User: What chemical problem does this site pose for a nanobody?

Model: The target, a DNA alkylation repair enzyme from Alloprevotella, presents helices and a loop where acidic and basic side chains mingle with hydrophobic ones. A charge that suits one neighbor may repel another. All structures and outcomes here are computed, not measured.

User: These are the sequences, numbered sequentially rather than by an antibody scheme.

Target: MEITAIRAHLEGLKDPHLAQFSSGLLPGLTRPILGVRTPQLRTFAKTLAKTDWRDTLVELTAETYEELLLEGLIIAYAATTREERFALVSGFVPKIDNWAVCDTFCNSLKSFRRYGAAGWEFVLPYIRSSVVYEQRFGIVMGLSHYVTADYIDAFLAEISALRPLGHYGAMAAGWALCECFVKFPDQTYPLLIDGKLPLASLKKARQKILESLRPSAAWKARIRSIAIT

Starting nanobody: QVQLVESGGGLVQAGGSLRLSCAASGITVSTAEMGWYRQAPGKERELVAGITAFDGDTYYADSVKGRFTISRDNAKNTVYLQMNSLKPEDTAVYYCAAHRAYGGSGLYWGQGTQVTVSS

Predicted complex (target, then binder):
């Protein structure tokens, strides 16, 4: 689809009130926001992914938040080989400039649940990255697709060893520890109390676990007693 | 600013049904962990039902399994609790809860809606 048709479609869906709300959630973002609701973007991306999506990706210029997210969603939804998807993901991740695009992109990459070890090896360098949104991408890919019996020990080892980069890195690490705790409390809890986690990761993990609806009251009482001083 | 507005509470006879609604603003229900809690007089607030962010997996307190169903409508940004086969022990104030699981932090509460089940 040509860029003028894509932009005309997005213009027809925009909501200035939502644009203002979304801007408040994304402090420091300089990319303009139109205010298109995520379900409408997903529906449009699914339609585009069934056509000449490679040509559509060439047309997209990421001028707005919605164009950037649409590019990511097409990459996630397109029917293609693992190798081509890895190449497309590698090209997209450097463009990520906000948590909303990062997390929505990661959640949409459900194909990684089928890639097993190859997908894990693809994600691993991102977890170890010194670039904030590359690190966040790696952590959120891990928590979205690799909190499983086969990968829990490897993922916990990576979260424990990483140095979280700023606010968004620490939030991602804490969120990842929360997901690991919910699904694998026996493997995860010892890491929360052994004193070896970066303080920023531990603080965010404790906060996320206490705010989550899924942990039991008994577990929350134990988590609440963890010293953070 | 996150706001959660519950509706649909009221007085109902035992064995009856009610549907609670939670209209959310300032948070997207599809990317949040959403749930319903209840608090009976003199008791602690307890989880009734929850629905996970994105995947939408549901979970329930044992006391309501098979009788209550949580659901969400992403287009309306609304979460529902269908309560069937109501018992007097279900009498409580019911609260909508939202945990911003993706892209932030925070646990947010509605003001609550009263459900009263008469015998």
């Amino acid at each position: 689809m040509e860029i003028t048709a894509i932009r005309a479609h997005l213009e027809g869906l925009k909501d200035p009130h939502l644009a203002q709300f979304s801007s408040g959630l994304l402090p420091g973002l300089t990319r303009p926001i139109l205010g298109v609701r995520t379900p409408q973007l997903r529906t449009f991306a699914k339609t585009l992914a069934k056509t000449d999506w490679r040509d559509t990706l060439v047309e997209l210029t990421a001028e707005t938040y919605e164009e950037l997210l649409l590019e990511g969603l097409i990459i996630a939804y397109a029917a293609t080989t693992r190798e081509e998807r890895f190449a497309l993901v590698s090209g997209f991740v450097p463009k990520i400039d906000n948590w909303a695009v990062c997390d929505t992109f990661c959640n949409s990459l459900k194909s990684f649940r089928r890639y097993g070890a190859a997908g894990w090896e693809f994600v691993l360098p991102y977890i170890r990255s010194s670039v904030v949104y590359e690190q966040r991408f790696g952590i959120v890919m891990g928590l979205s697709h690799y909190v499983t019996a086969d990968y829990i020990d490897a993922f916990l080892a990576e979260i424990s060893a990483l140095r979280p980069l700023g606010h968004y890195g620490a939030m991602a690490a804490g969120w990842a520890l929360c997901e690991c705790f919910v699904k694998f409390p026996d493997q995860t809890y010892p890491l929360l109390i052994d004193g070896k986690l970066p303080l920023a990761s531990l603080k965010k993990a404790r906060q996320k676990i206490l705010e989550s609806l899924r942990p039991s009251a008994a577990w929350k009482a134990r988590i609440r007693s963890i010293a953070i001083t | 600013q996150v706001q959660l507005v519950e509706s649909g509470g009221g007085l109902v006879q035992a064995g009856g049904s009610l549907r609670l609604s939670c209209a959310a603003s300032g948070i997207t229900v599809s990317t949040a962990e959403m749930g319903w809690y209840r608090q009976a007089p003199g008791k602690e607030r307890e989880l009734v039902a929850g629905i996970t962010a994105f995947d939408g997996d549901t979970y329930y307190a044992d006391s309501v399994k098979g009788r209550f169903t949580i659901s969400r409508d992403n287009a309306k940004n609304t979460v529902y609790l269908q309560m069937n086969s109501l018992k007097p022990e279900d009498t409580a104030v019911y609260y909508c809860a939202a945990h911003r699981a993706y892209g932030g932090s925070g646990l947010y509460w509605g003001q609550g809606t009263q459900v009263t089940v008469s015998s």

What happens on changing the nanobody's Thr31 to Asn in CDR1 and Thr52 to Asp in CDR2?

Model: Thr31 has no steady contact, and Thr52 grazes target Arg214. The pair is predicted to strengthen binding greatly and becomes the running best. Asn31 hydrogen-bonds to target Asn107, while Asp52 forms a salt bridge with target Lys183, despite nearby Glu179. Either new bond may help.

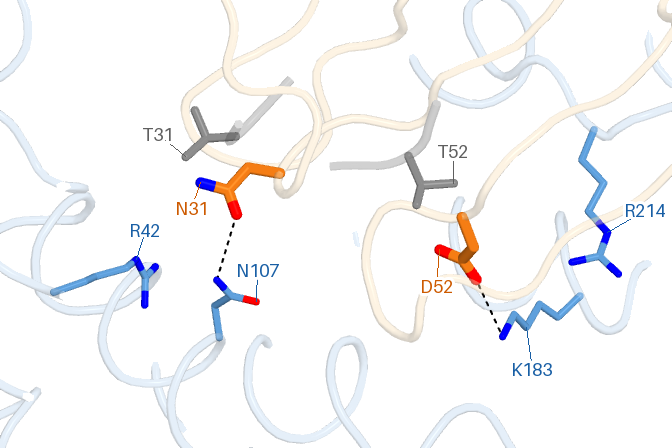
Thr31 to Asn and Thr52 to Asp with target Asn107, Lys183 and Arg214; old side chains are gray, new ones orange and target residues blue. In every panel, a dashed line is a polar contact in that particular model; only those that persist from model to model count as bonds in the text.

User: What about Ala101 to Leu with Leu107 to Ile, in CDR3?

Model: Ala101 brushes target Trp175 and Lys208; Leu107 rests against target Glu211. The variant ranks far lower than the running best and is dropped. No reliable pose emerges, so the cause is unclear.

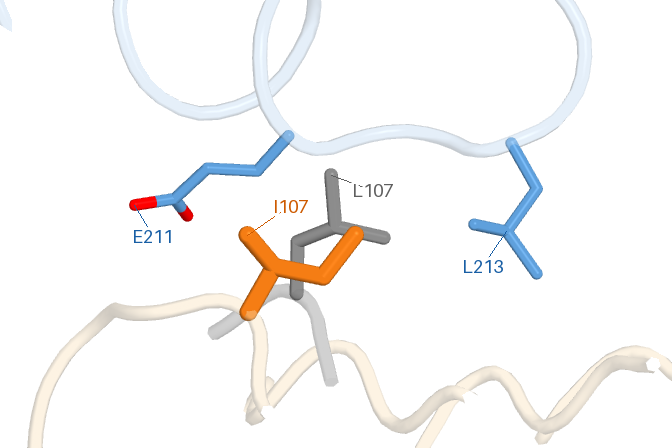
Leu107 to Ile with target Glu211 and Leu213.

User: And Ser105 to Ala with Leu107 to Phe, in the same loop?

Model: Ser105 hydrogen-bonds to target Lys204, and Leu107 meets target Glu211. This step is computed to be very unfavorable, leaving the pose uncertain. The missing hydroxyl or the bulky ring could be responsible.

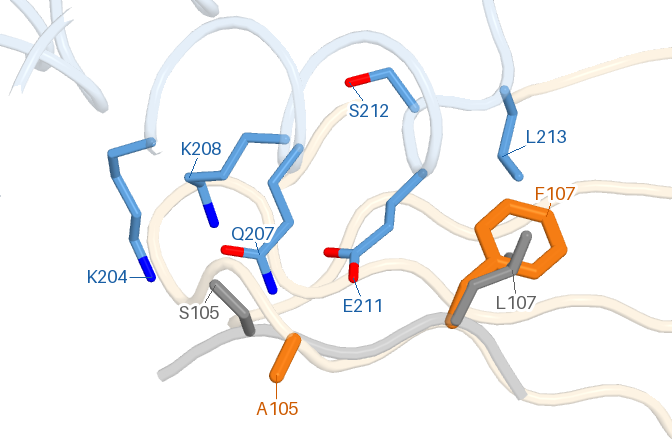
Ser105 to Ala and Leu107 to Phe, overlaid on the earlier pose, with target Lys204 and Glu211.

User: How does His99 to Lys with Ala101 to Ile fare?

Model: In CDR3, His99 lies against target Lys208, Glu211, Ser212 and Leu213, hydrogen-bonding to Ser212; Ala101 makes only glancing contact. Predicted binding weakens sharply. No dependable placement shows which replacement matters.

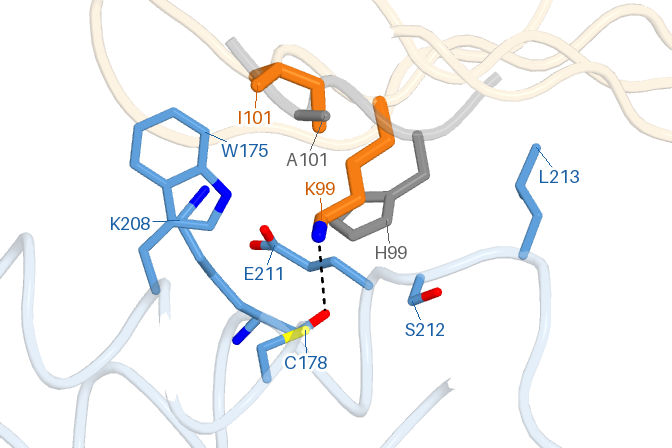
His99 to Lys and Ala101 to Ile with target Trp175, Lys208 and Ser212.

User: What of CDR3's Tyr102 to Met and Gly104 to Gln?

Model: Tyr102 touches target Asp103, Asn107 and Trp175 and hydrogen-bonds to Ser144. Gly104's backbone binds target Lys208. The pair ranks much lower, with no settled pose. Methionine lacks the ring and hydroxyl, and glutamine may restrict the loop.

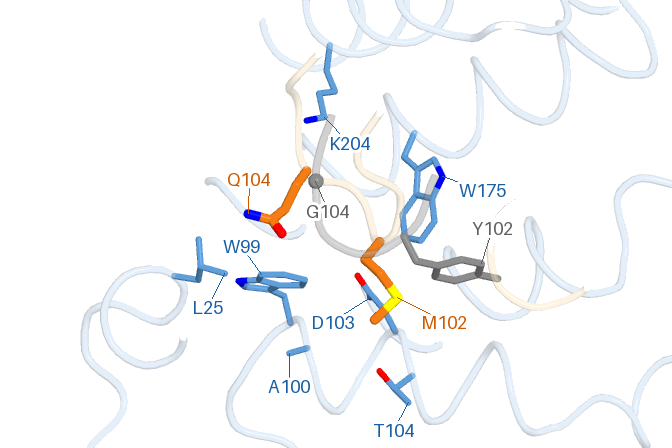
Tyr102 to Met and Gly104 to Gln with target Asp103, Trp175 and Lys204.

User: And Leu107 to Ile alone?

Model: Leu107 sits against target Glu211. This replacement by itself is predicted to weaken binding greatly, and the pose becomes unreliable. Branching nearer the backbone may fit poorly, which could also account for the earlier Ala101 pairing.

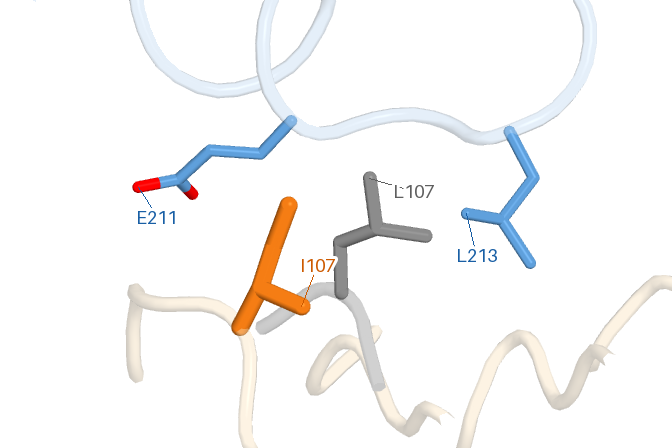
Leu107 to Ile beside target Glu211 and Leu213.

User: Consider Tyr59 to Gln in CDR2 with Gly106 to Lys in CDR3.

Model: Tyr59 leans on target Arg214, and Gly106's backbone hydrogen-bonds to target Glu211. The result is computed to be highly unfavorable, without a trustworthy pose. Losing either the ring against arginine or glycine's flexibility might explain it.

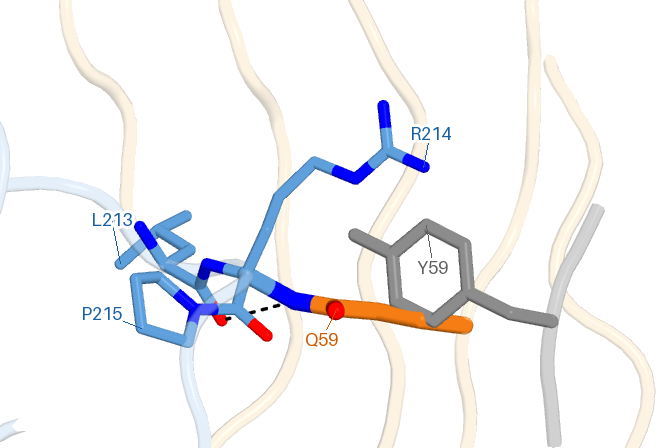
Tyr59 to Gln with target Leu213, Arg214 and Pro215.

User: What about CDR2's Asp57 to Asn with Leu107 to Ile?

Model: Asp57 forms a salt bridge with target Arg214; Leu107 contacts target Glu211. The variant ranks far lower and has no clear placement. Ile107 does that alone, so the effect of neutralizing Asp57 is unknown.

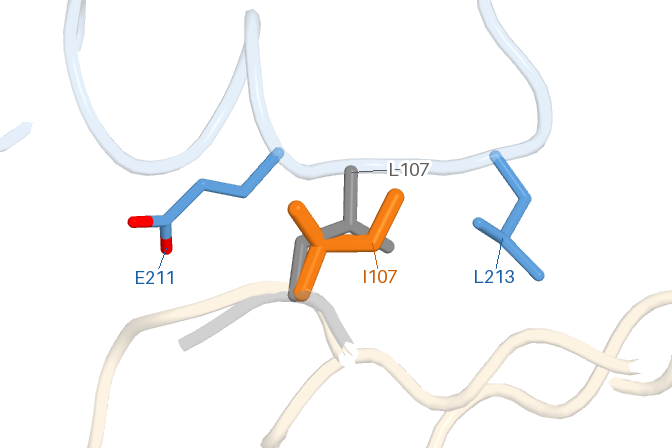
Leu107 to Ile, overlaid on the earlier pose, with target Glu211 and Leu213.

User: And Phe54 to Thr, in CDR2?

Model: Phe54 touches target Leu143, Ser144, Trp175 and Glu179, and its backbone hydrogen-bonds to Arg113. The replacement is predicted to strengthen binding greatly and joins Asn31 and Asp52 in the running best. Thr54 keeps the backbone bond and Ser144 contact, while Asp52 gains a salt bridge to target Arg214. A smaller, polar side chain may let the loop settle better.

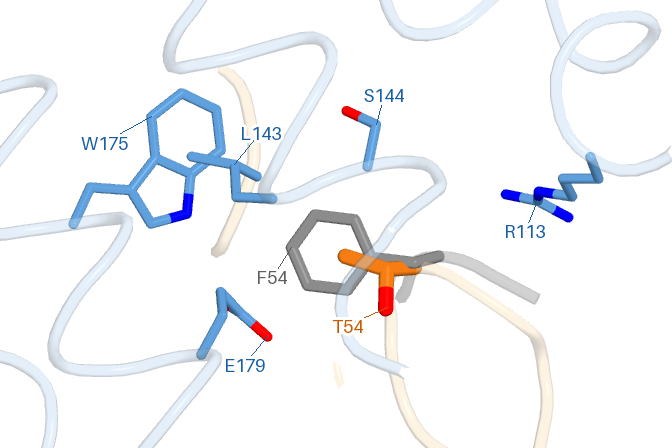
Phe54 to Thr with target Arg113, Ser144 and Trp175.

User: How about Asp52 to Ile with Asp57 to Thr?

Model: Both aspartates now pair with target Lys183 and Arg214. Replacing them is computed to be very unfavorable, so they stay. Ile52 merely touches Arg214, and Thr57 has no steady contact. This basic patch probably needs a negative partner, though the two losses cannot be separated.

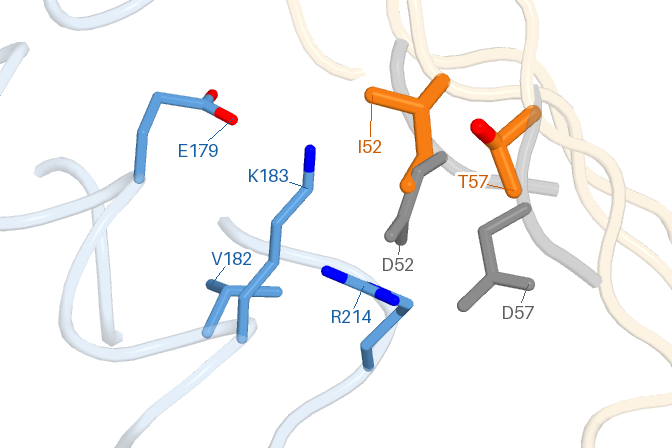
Asp52 to Ile and Asp57 to Thr with target Lys183 and Arg214.

User: What does Asp55 to Tyr do in that loop?

Model: Asp55 has a salt bridge to target Lys183. The variant ranks about level and is not adopted. Tyr55 spreads across target Arg113, Ser144, His145, Val147 and Lys183, hydrogen-bonding to the backbone from Leu143 to Val147. However, Asp52 loses both salt bridges and Asp57 its bridge to Arg214, so gains and losses may cancel.

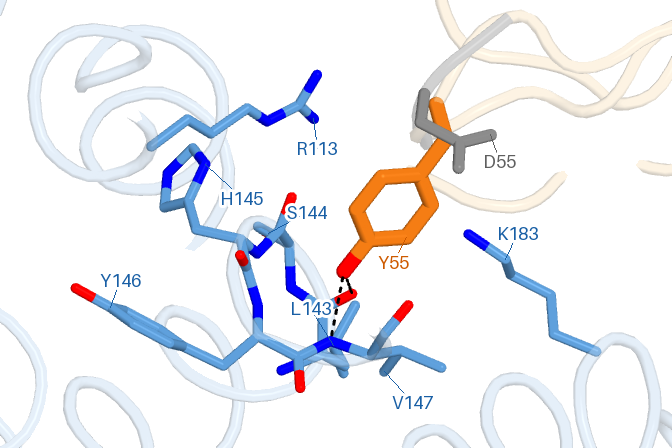
Asp55 to Tyr with target Arg113, His145, Val147 and Lys183.

User: And His99 to Glu?

Model: His99 touches target Lys208 and Glu211 and hydrogen-bonds to Ser212. Predicted binding becomes much weaker, with no credible pose. Repulsion from nearby target acids such as Glu211 is plausible.

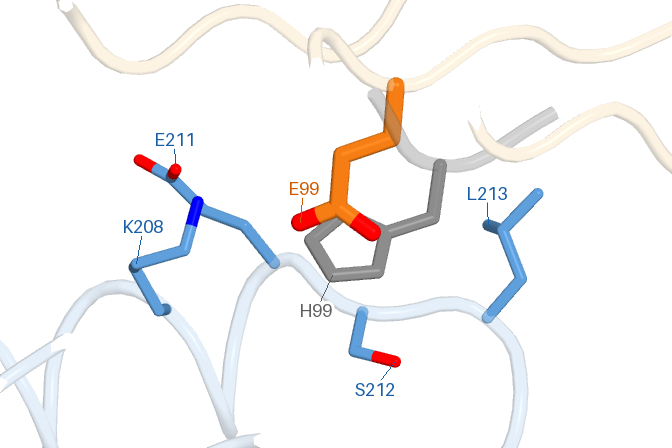
His99 to Glu with target Lys208, Glu211 and Ser212.

User: What about Tyr59 to Ala with Ser105 to Gly?

Model: Tyr59 lies on target Arg214, and Ser105 bonds to target Lys204. The design ranks far lower, its placement unresolved. Both replacements remove contacting groups, and either loss could matter.

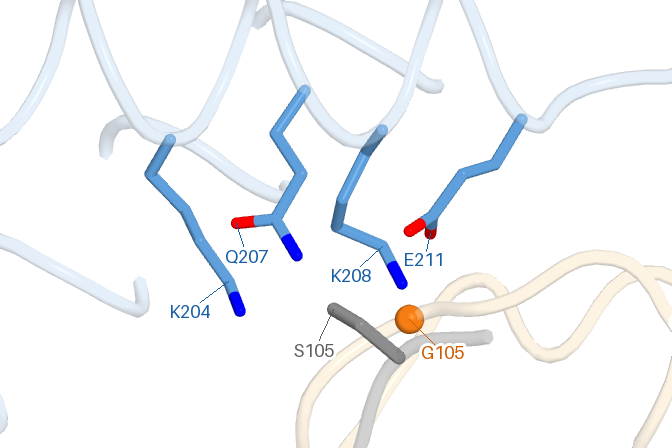
Ser105 to Gly, overlaid on the earlier pose, with target Lys204 and Lys208.

User: And His99 to Leu with Tyr102 to Trp?

Model: His99 hydrogen-bonds to target Ser212; Tyr102 bonds to target Ser144 and touches Asn107 and Trp175. This step is computed to be strongly unfavorable and yields no reliable pose. Leucine's side chain cannot hydrogen-bond, and tryptophan may be too large.

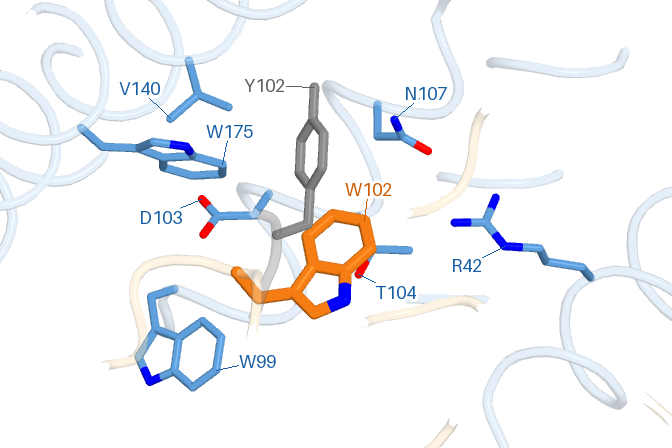
Tyr102 to Trp with target Asp103, Asn107 and Trp175.

User: How does Met34 to Val in CDR1 with His99 to Arg fare?

Model: Met34 skims target Leu213; His99 contacts target Lys208, Glu211 and Ser212. The pair is predicted to strengthen binding greatly and enters the running best. Val34 still only skims Leu213. Arg99 keeps the Ser212 hydrogen bond and adds a salt bridge to target Glu179, despite nearby Lys208, while Asp52 loses its bridges. Arginine's reach and multiple hydrogen-bond donors may help, but neither replacement is isolated. Charge alone may not suffice, given the result for Lys99 with Ile101.

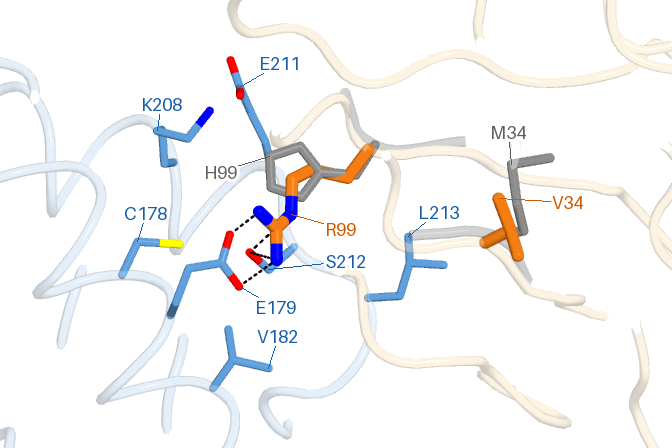
Met34 to Val and His99 to Arg with target Glu179, Ser212 and Leu213.

User: And Tyr59 to His with CDR3's Ala97 to Asn?

Model: Tyr59 contacts target Arg214, and Ala97 touches target Leu213. The variant ranks much lower and is discarded. Its pose is uncertain; the smaller ring or a polar group against leucine may be the cause.

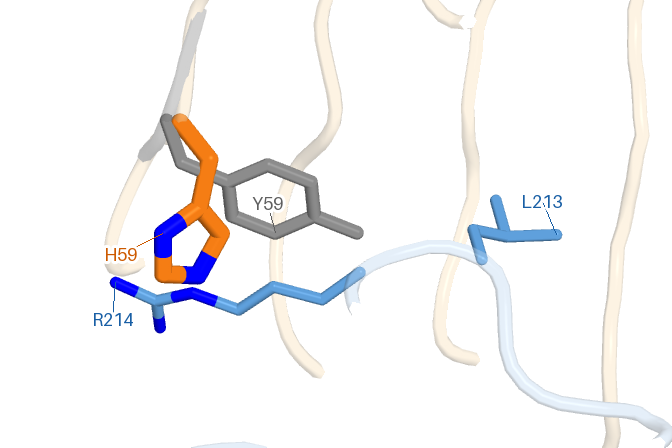
Tyr59 to His, overlaid on the earlier pose, with target Leu213 and Arg214.

User: Which design is best overall?

Model: The one carrying Asn31, Val34, Asp52, Thr54 and Arg99. It ranks far higher than the start, with a confidently predicted interface.

Final nanobody: QVQLVESGGGLVQAGGSLRLSCAASGITVSNAEVGWYRQAPGKERELVAGIDATDGDTYYADSVKGRFTISRDNAKNTVYLQMNSLKPEDTAVYYCAARRAYGGSGLYWGQGTQVTVSS

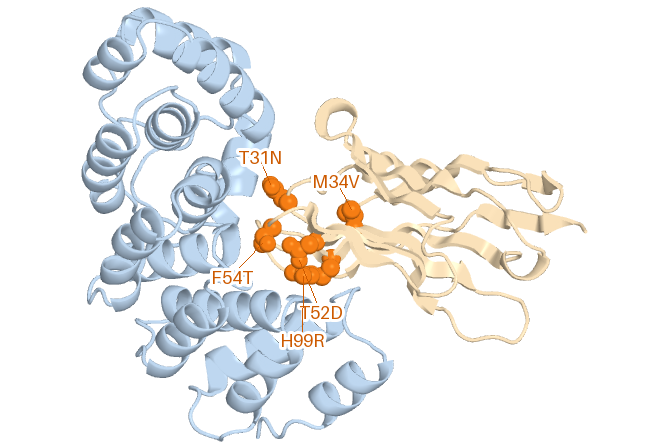
The final complex, with the target pale blue, the nanobody pale orange and changed side chains as orange spheres.

User: What does this target want from a binder?

Model: The predictions favor an acidic CDR2, with Asp52, Asp55 and Asp57 facing target Lys183 and Arg214, and small, polar Thr54. They also favor Asn31 reaching target Asn107 and Arg99 bridging to Glu179, though both arrive with other replacements. Nanobody Tyr37, Leu47 and Ala97 supply hydrophobic contact to target Leu213, while Glu33 bonds to that loop's backbone.

They support keeping Tyr59 against target Arg214, Tyr102 against Trp175, Ser105's hydroxyl near Lys204, and Gly104 and Gly106 bonding through their backbones, although these are only changed in pairs. The clearest things to avoid are Ile107 in place of leucine, Glu99, and removing Asp52 and Asp57 together. As Tyr55 shows, more contacts need not improve predicted binding.